The surface covered by the binder was mostly helical, a patch of leucine, cysteine and methionine side chains bordered by charged residues and flanked by loops. It belonged to a carrier domain-containing protein from Xenorhabdus, and the binder was a nanobody.

Target sequence: MAGVRLKNENEIKLDALCRYIMLLESMIKTTISIDENFLDVGGHSMIAIILNEKIKNEFNLIISMEKLYNSTLNETLMDAEYIKNHK

Starting nanobody: QVQLVESGGGLVQAGGSLRLSCAASGAISSFDFMTWFRQAPGKEREFVAAVRISDGSTTYLPSVKGRFTISRDNAKNTVYLQMSSLKPEDTAVYYCGGLRNVSPDSPGGLYYWGQGTQVTVSS

Computed backbone of the complex, before any changes:
């Protein structure tokens, strides 16, 4: 069926990026671009712990705290490590 | 429900340019991202580019960054991939996709594919 396919790793990462942004916007009450840095938009370690664990559970992705703090959200999620053995 | 139709593929010599179009049957403003993927024979499908519909921000596969540009025209419900400095390794079927997050409480979102458009880059 055209238009519906199993997601590969990069599709999962794009989905997770969208999800991360939505959740972060809801927590800090501001609009966020994928090209912004987590700390610059008002993120902090408590938010990171909560959101990174949620993304791991939902998408089997491990987000690097170093990249989250030092890179854009776009780079951070697209470079996340996918765990094939999880669920 | 939502249909995506790619066009603009063809045969081009290395160094050349092509512009791909992806027409949506519904408003693209209902998507969070619109994307391009590609698949060469015998290879896994590969992410190429995405644009966030709300603000126009973009992400690219590193090997195409600086050569490919994704853009959108919300009024025409169309997303484009402008490809330049094409290389034989860009040869693939290119697919358009759309990501829509259905609910803040639901993991993942819907993802759509079109039928694809063939791009062949000759050396």
């Amino acid at each position: 069926m055209a238009g519906v396919r199993l997601k590969n790793e990069n599709e999962i990462k794009l989905d997770a990026l969208c999800r991360y942004i939505m959740l972060l916007e809801s927590m800090i009450k501001t609009t966020i671009s994928i090209d912004e840095n987590f700390l610059d938009v008002g993120g902090h370690s408590m938010i990171a712990i909560i959101l990174n664990e949620k993304i791991k559970n939902e998408f089997n992705l491990i987000i690097s705290m170093e990249k989250l703090y030092n890179s854009t959200l776009n780079e951070t999620l697209m470079d996340a490590e996918y765990i094939k053995n999880h669920k | 429900q939502v249909q995506l139709v790619e066009s603009g593929g063809g045969l081009v010599q290395a160094g050349g340019s092509l512009r791909l179009s992806c027409a949506a049957s519904g408003a693209i403003s209902s998507f969070d991202f619109m994307t391009w993927f590609r698949q060469a024979p015998g290879k896994e499908r590969e992410f190429v580019a995405a644009v966030r519909i709300s603000d126009g921000s973009t992400t690219y596969l590193p090997s195409v960054k600086g050569r490919f540009t994704i853009s959108r025209d919300n009024a025409k419900n169309t997303v484009y991939l402008q490809m330049s400095s094409l290389k034989p390794e860009d040869t693939a079927v290119y697919y358009c996709g759309g990501l829509r997050n259905v609910s803040p409480d639901s993991p993942g979102g819907l993802y759509y594919w079109g039928q694809g458009t063939q791009v062949t880059v000759s050396s």

All structures and binding effects described here were predicted by computation, and none was measured. Residues are numbered sequentially along each chain, without an antibody scheme.

At the start, the nanobody's CDR1 lay against target L14, C18 and I34, while CDR2 reached target E25 and the loop around I32. CDR3 ran along the target helix from E11 to M22, and framework residues met the region around target N10 and E11.

The first step, Y to W at position 111, was expected to enhance affinity. In this CDR3 position tyrosine had touched only target E11, whereas tryptophan also reached L14, probably burying more nonpolar surface. Binder F37 gained a contact with target N8, although binder T35 left target L14 and binder R45 lost its salt bridge to target E11. The variant became the current lead.

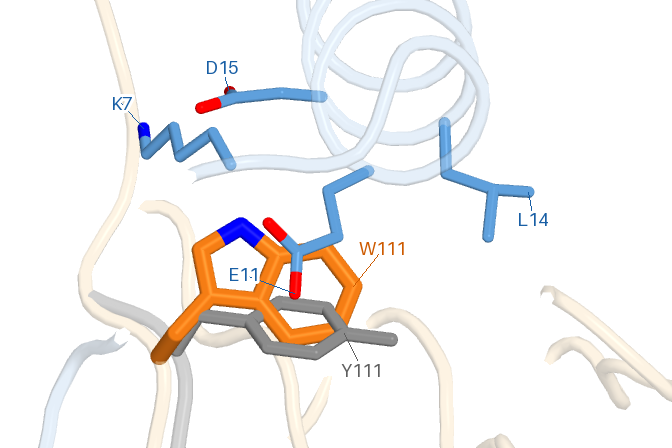
Y to W at position 111 beside target E11 and L14, with the old side chain gray, the new one orange and target residues blue. Throughout, dashed lines are the polar contacts of just the one model drawn; the text goes by what most predictions agree on, which may be fewer bonds.

With F to D at position 33, predicted affinity was far lower, and the edit was dropped. The CDR1 phenylalanine had rested against target L14, L17, C18 and I34. With aspartate no reliable binding pose emerged, plausibly because burying a charge on that nonpolar patch is costly.

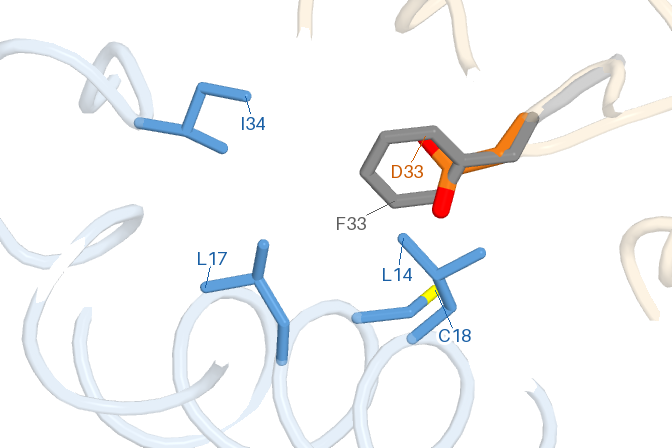
F to D at position 33, overlaid on the earlier pose, with target L14, L17, C18 and I34.

The calculation strongly disfavored S to L at position 57, in CDR2. Serine had sat against target I34, and the leucine variant could not be placed with confidence. A hydrophobic neighbor might seem to invite leucine, but there may have been too little room. Serine stayed.

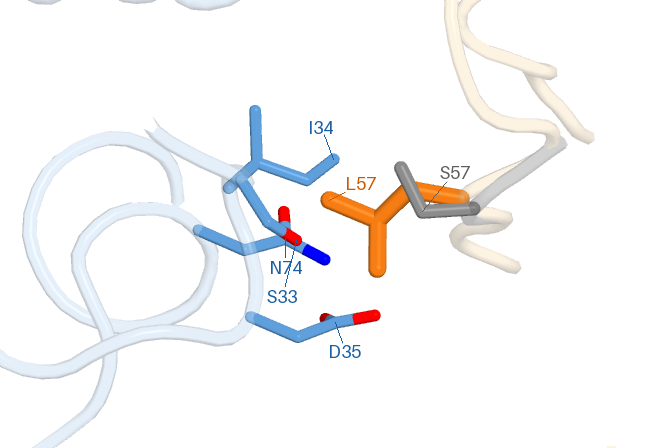
S to L at position 57, overlaid on the earlier pose, near target S33, I34 and D35.

Changing S to N at position 103 left predicted affinity about the same. This CDR3 serine had only grazed target R19 and M22, and asparagine made no lasting contact, so the side chain seemed to matter little. The current lead was retained.

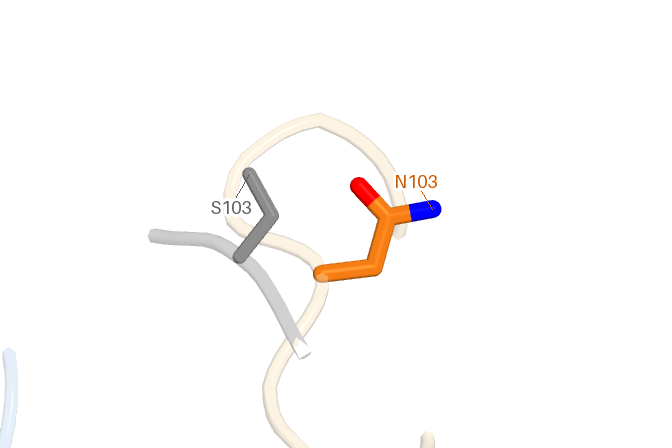
S to N at position 103, with no target residue near enough to draw.

Next, G to K at position 109 gave a much poorer predicted binder and was discarded. The backbone of this CDR3 glycine had hydrogen-bonded to target D15. Although lysine could in principle pair with that acid, no dependable pose was found. The loop may have needed glycine's small size or unusual backbone freedom.

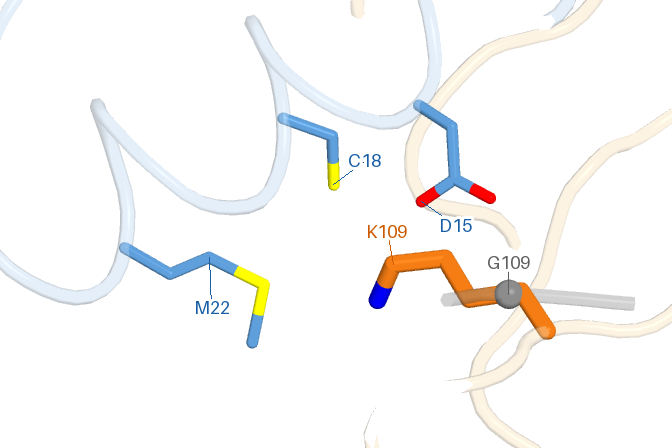
G to K at position 109, with target D15, C18 and M22.

The edit P to L at position 104 was predicted to stabilize the complex. Proline had touched target M22 and made a backbone hydrogen bond to target R19. Leucine gave up that bond but lay against both M22 and L23, suggesting that wider hydrophobic contact from CDR3 repaid the loss. It joined W111 in the current lead.

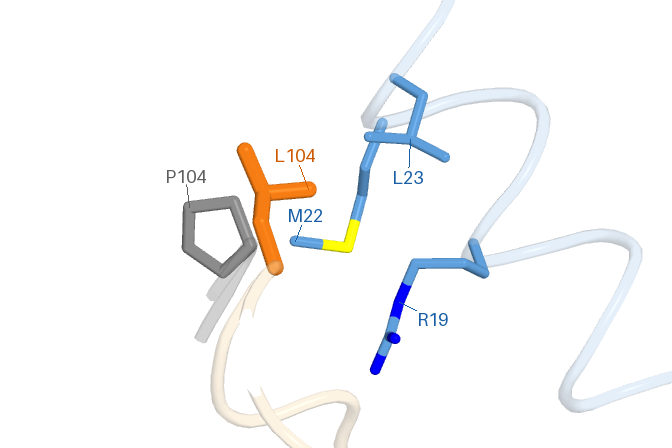
P to L at position 104, with target R19, M22 and L23.

In CDR2, R to F at position 52 was expected to reduce affinity sharply. Arginine had hydrogen-bonded to the backbone of target I32 and leaned on I34. Phenylalanine's side chain cannot make that bond, and the variant, which had no convincing pose, was set aside.

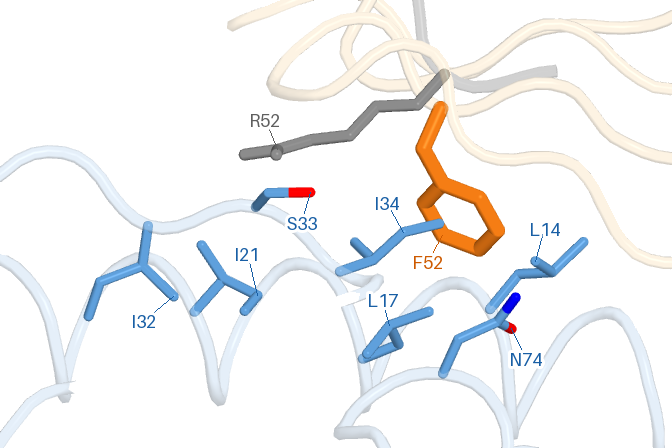
R to F at position 52, overlaid on the earlier pose, near target L17, I21, I32 and I34.

Predicted affinity was also far lower for R to I at position 52. Again no trustworthy pose replaced arginine's contacts with target I32 and I34. A hydrophobic side chain alone apparently could not make up for the lost hydrogen bond or positive charge, and the current lead stood.

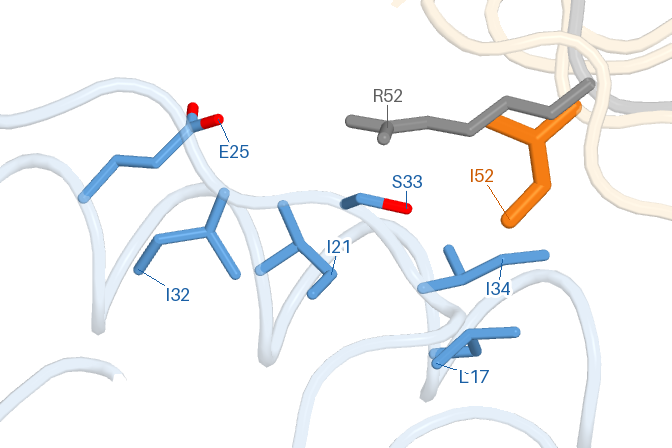
R to I at position 52, overlaid on the earlier pose, near target E25, I32 and I34.

One step combined F to R at position 33 with G to D at position 109, and was strongly disfavored by the calculation. Binder F33 had covered the nonpolar patch around target L14, and binder G109 had bonded to target D15. The variant could not be reliably positioned and was dropped. A buried arginine or an acid facing an acid could each have been responsible.

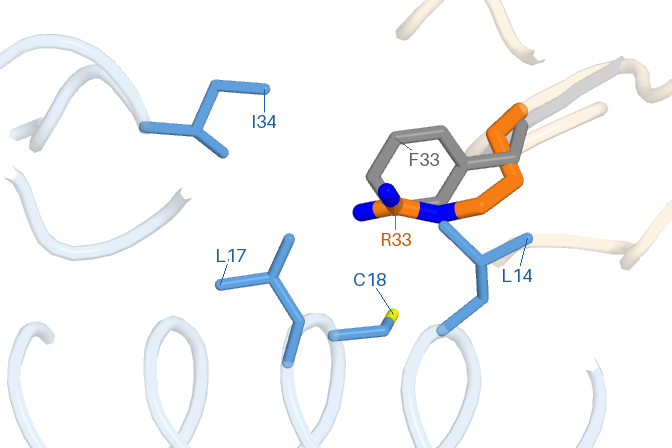
F to R at position 33, overlaid on the earlier pose, with target L14, L17, C18 and I34.

The edit D to Y at position 55 was predicted to destabilize the complex greatly. The CDR2 aspartate had hydrogen-bonded to target S33; tyrosine instead touched target T31, and the binder shifted. New contacts appeared, including a salt bridge from binder R52 to target E25, but CDR1 lost contacts with target L14, L17 and C18. Those losses presumably outweighed the gains, and aspartate was kept.

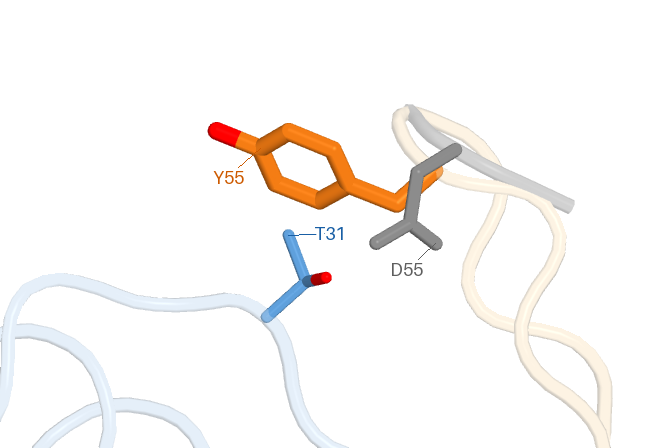
D to Y at position 55 beside target T31, with the old binder overlaid on the new pose.

A much poorer predicted binder came from G to W at position 109. Where glycine had bonded to target D15, tryptophan left no credible pose, and it was rejected. Since both a basic and an aromatic side chain had fared badly here, space or backbone shape seemed a likelier limit than charge.

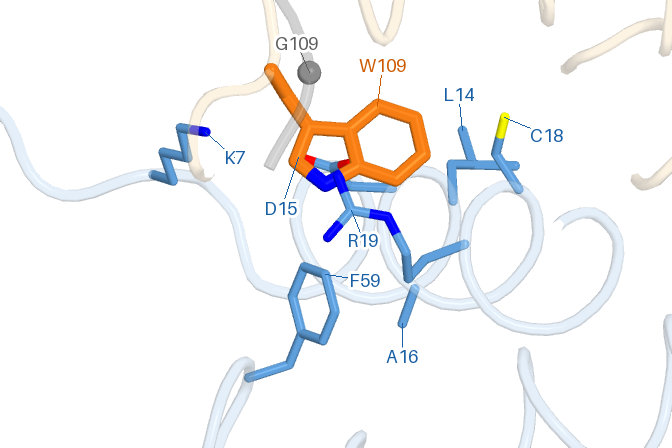
G to W at position 109, overlaid on the earlier pose, near target D15, C18 and R19.

Together, R to F at position 52 and S to K at position 54 were favored by the calculation. Phenylalanine lost arginine's bond to target I32 but nestled against target L17, C18 and I34, while binder F33 withdrew from L17 and I34. Lysine formed a salt bridge with target E25, where serine had had no stable partner. Because the same phenylalanine edit had been disfavored alone in the same lead, lysine made the difference, perhaps by restoring a positive anchor to CDR2. Lysine alone was not tested. Both edits entered the current lead.

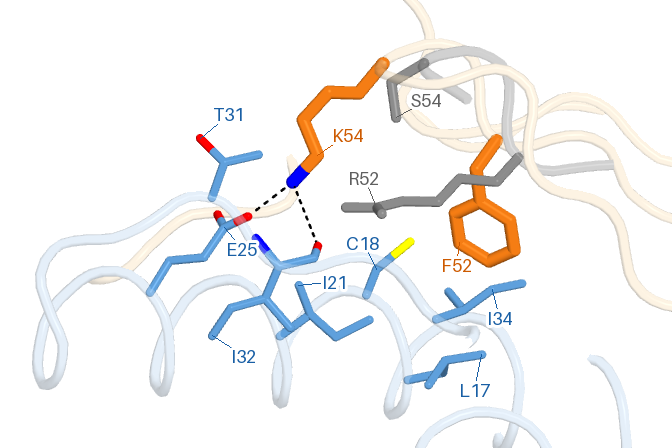
R to F at position 52 and S to K at position 54, with target L17, C18, E25 and I34.

After S to Q at position 57, predicted affinity was lower. Both residues touched target I34, and binder R45 gained a contact with target R5, so the contacts did not clearly explain the decline. As with leucine, extra bulk may have been unwelcome, and serine remained.

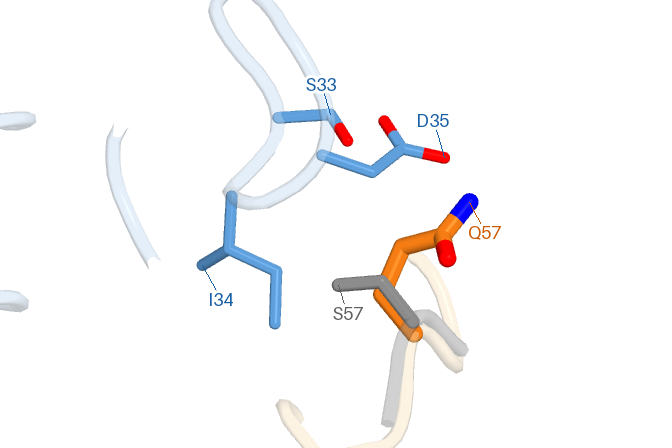
S to Q at position 57, with target S33, I34 and D35.

In CDR3, P to R at position 107 was expected to reduce affinity severely. Proline had fitted against target R19, E58 and F59, whereas the arginine variant had no well-defined pose and was not kept. Arginine might have paired with E58, but it also removed a rigid ring and could have brought positive charge near R19.

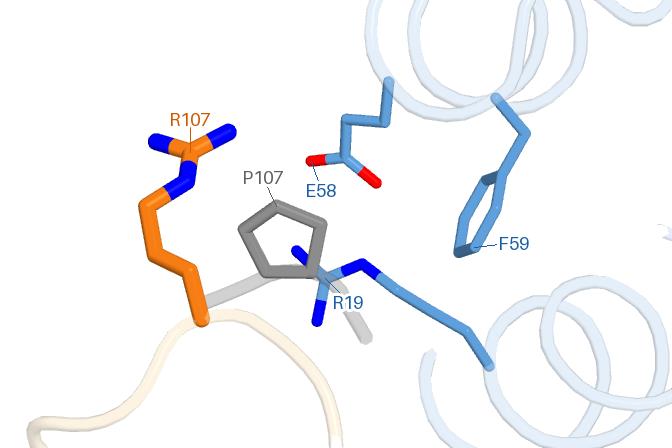
P to R at position 107, overlaid on the earlier pose, with target R19, E58 and F59.

Changing F to L at position 33 produced a better predicted binder. Leucine kept the contacts with target L14 and C18, and binder A50 and W111 both regained contact with L14. With binder F52 now covering target L17 and I34, a smaller hydrophobic residue may have let its neighbors settle closer. The edit was carried forward.

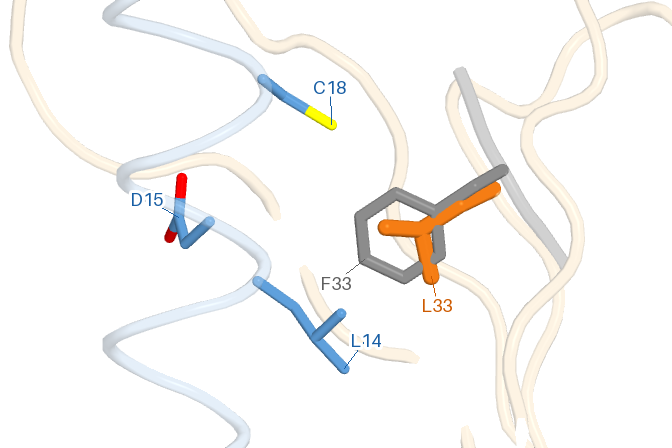
F to L at position 33, with target L14, D15 and C18.

The pairing of L to E at position 99 with P to A at position 107 was predicted to destabilize the complex substantially. In CDR3, leucine had rested on target D15; glutamate formed a salt bridge with target K7 but placed its negative charge near D15. Alanine held none of proline's contacts, the pose moved, and binder D55 lost its bond to target S33. The effects of the two edits could not be separated, and neither was kept.

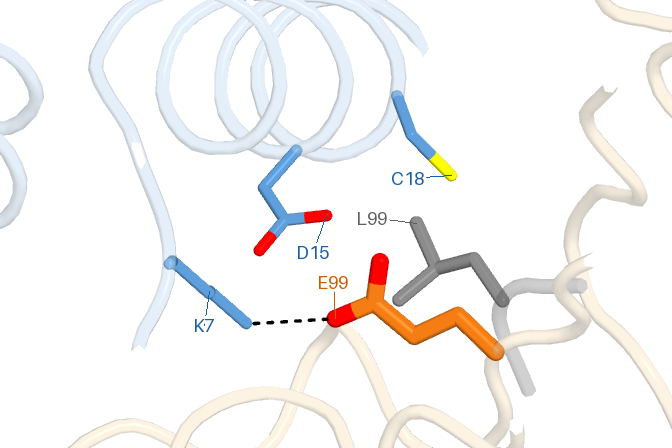
L to E at position 99, with target K7, D15 and C18.

The best design overall carried L33, F52, K54, L104 and W111. Its predicted affinity was far higher than that of the starting nanobody, and its interface was modelled with confidence.

Final nanobody: QVQLVESGGGLVQAGGSLRLSCAASGAISSFDLMTWFRQAPGKEREFVAAVFIKDGSTTYLPSVKGRFTISRDNAKNTVYLQMSSLKPEDTAVYYCGGLRNVSLDSPGGLWYWGQGTQVTVSS

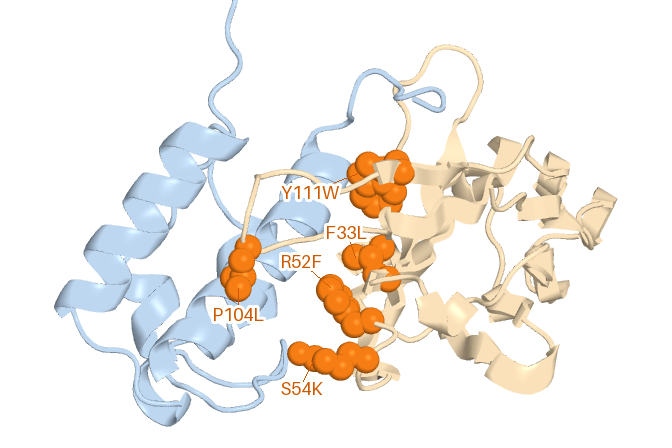
The whole final complex, with the target pale blue, the binder pale orange and side chains that differ from the start as orange spheres.

Against this target, the predictions favored hydrophobic cover for target L14, L17, C18 and I34, supplied by binder L33, F52 and W111 alongside framework F37 and F47. Leucine at binder position 104 extended that cover to target M22 and L23. At the polar edge, they favored binder D55 bonding to target S33 and a positive residue in CDR2, with F52 accepted only when accompanied by K54, which paired with target E25. Compact residues were preferred elsewhere in the binder: serine at 57, proline at 107 and glycine at 109. The calculations argued against charge at position 33, added bulk at 55, 57, 107 or 109, and removing the arginine at 52 without supplying a positive partner for the target nearby.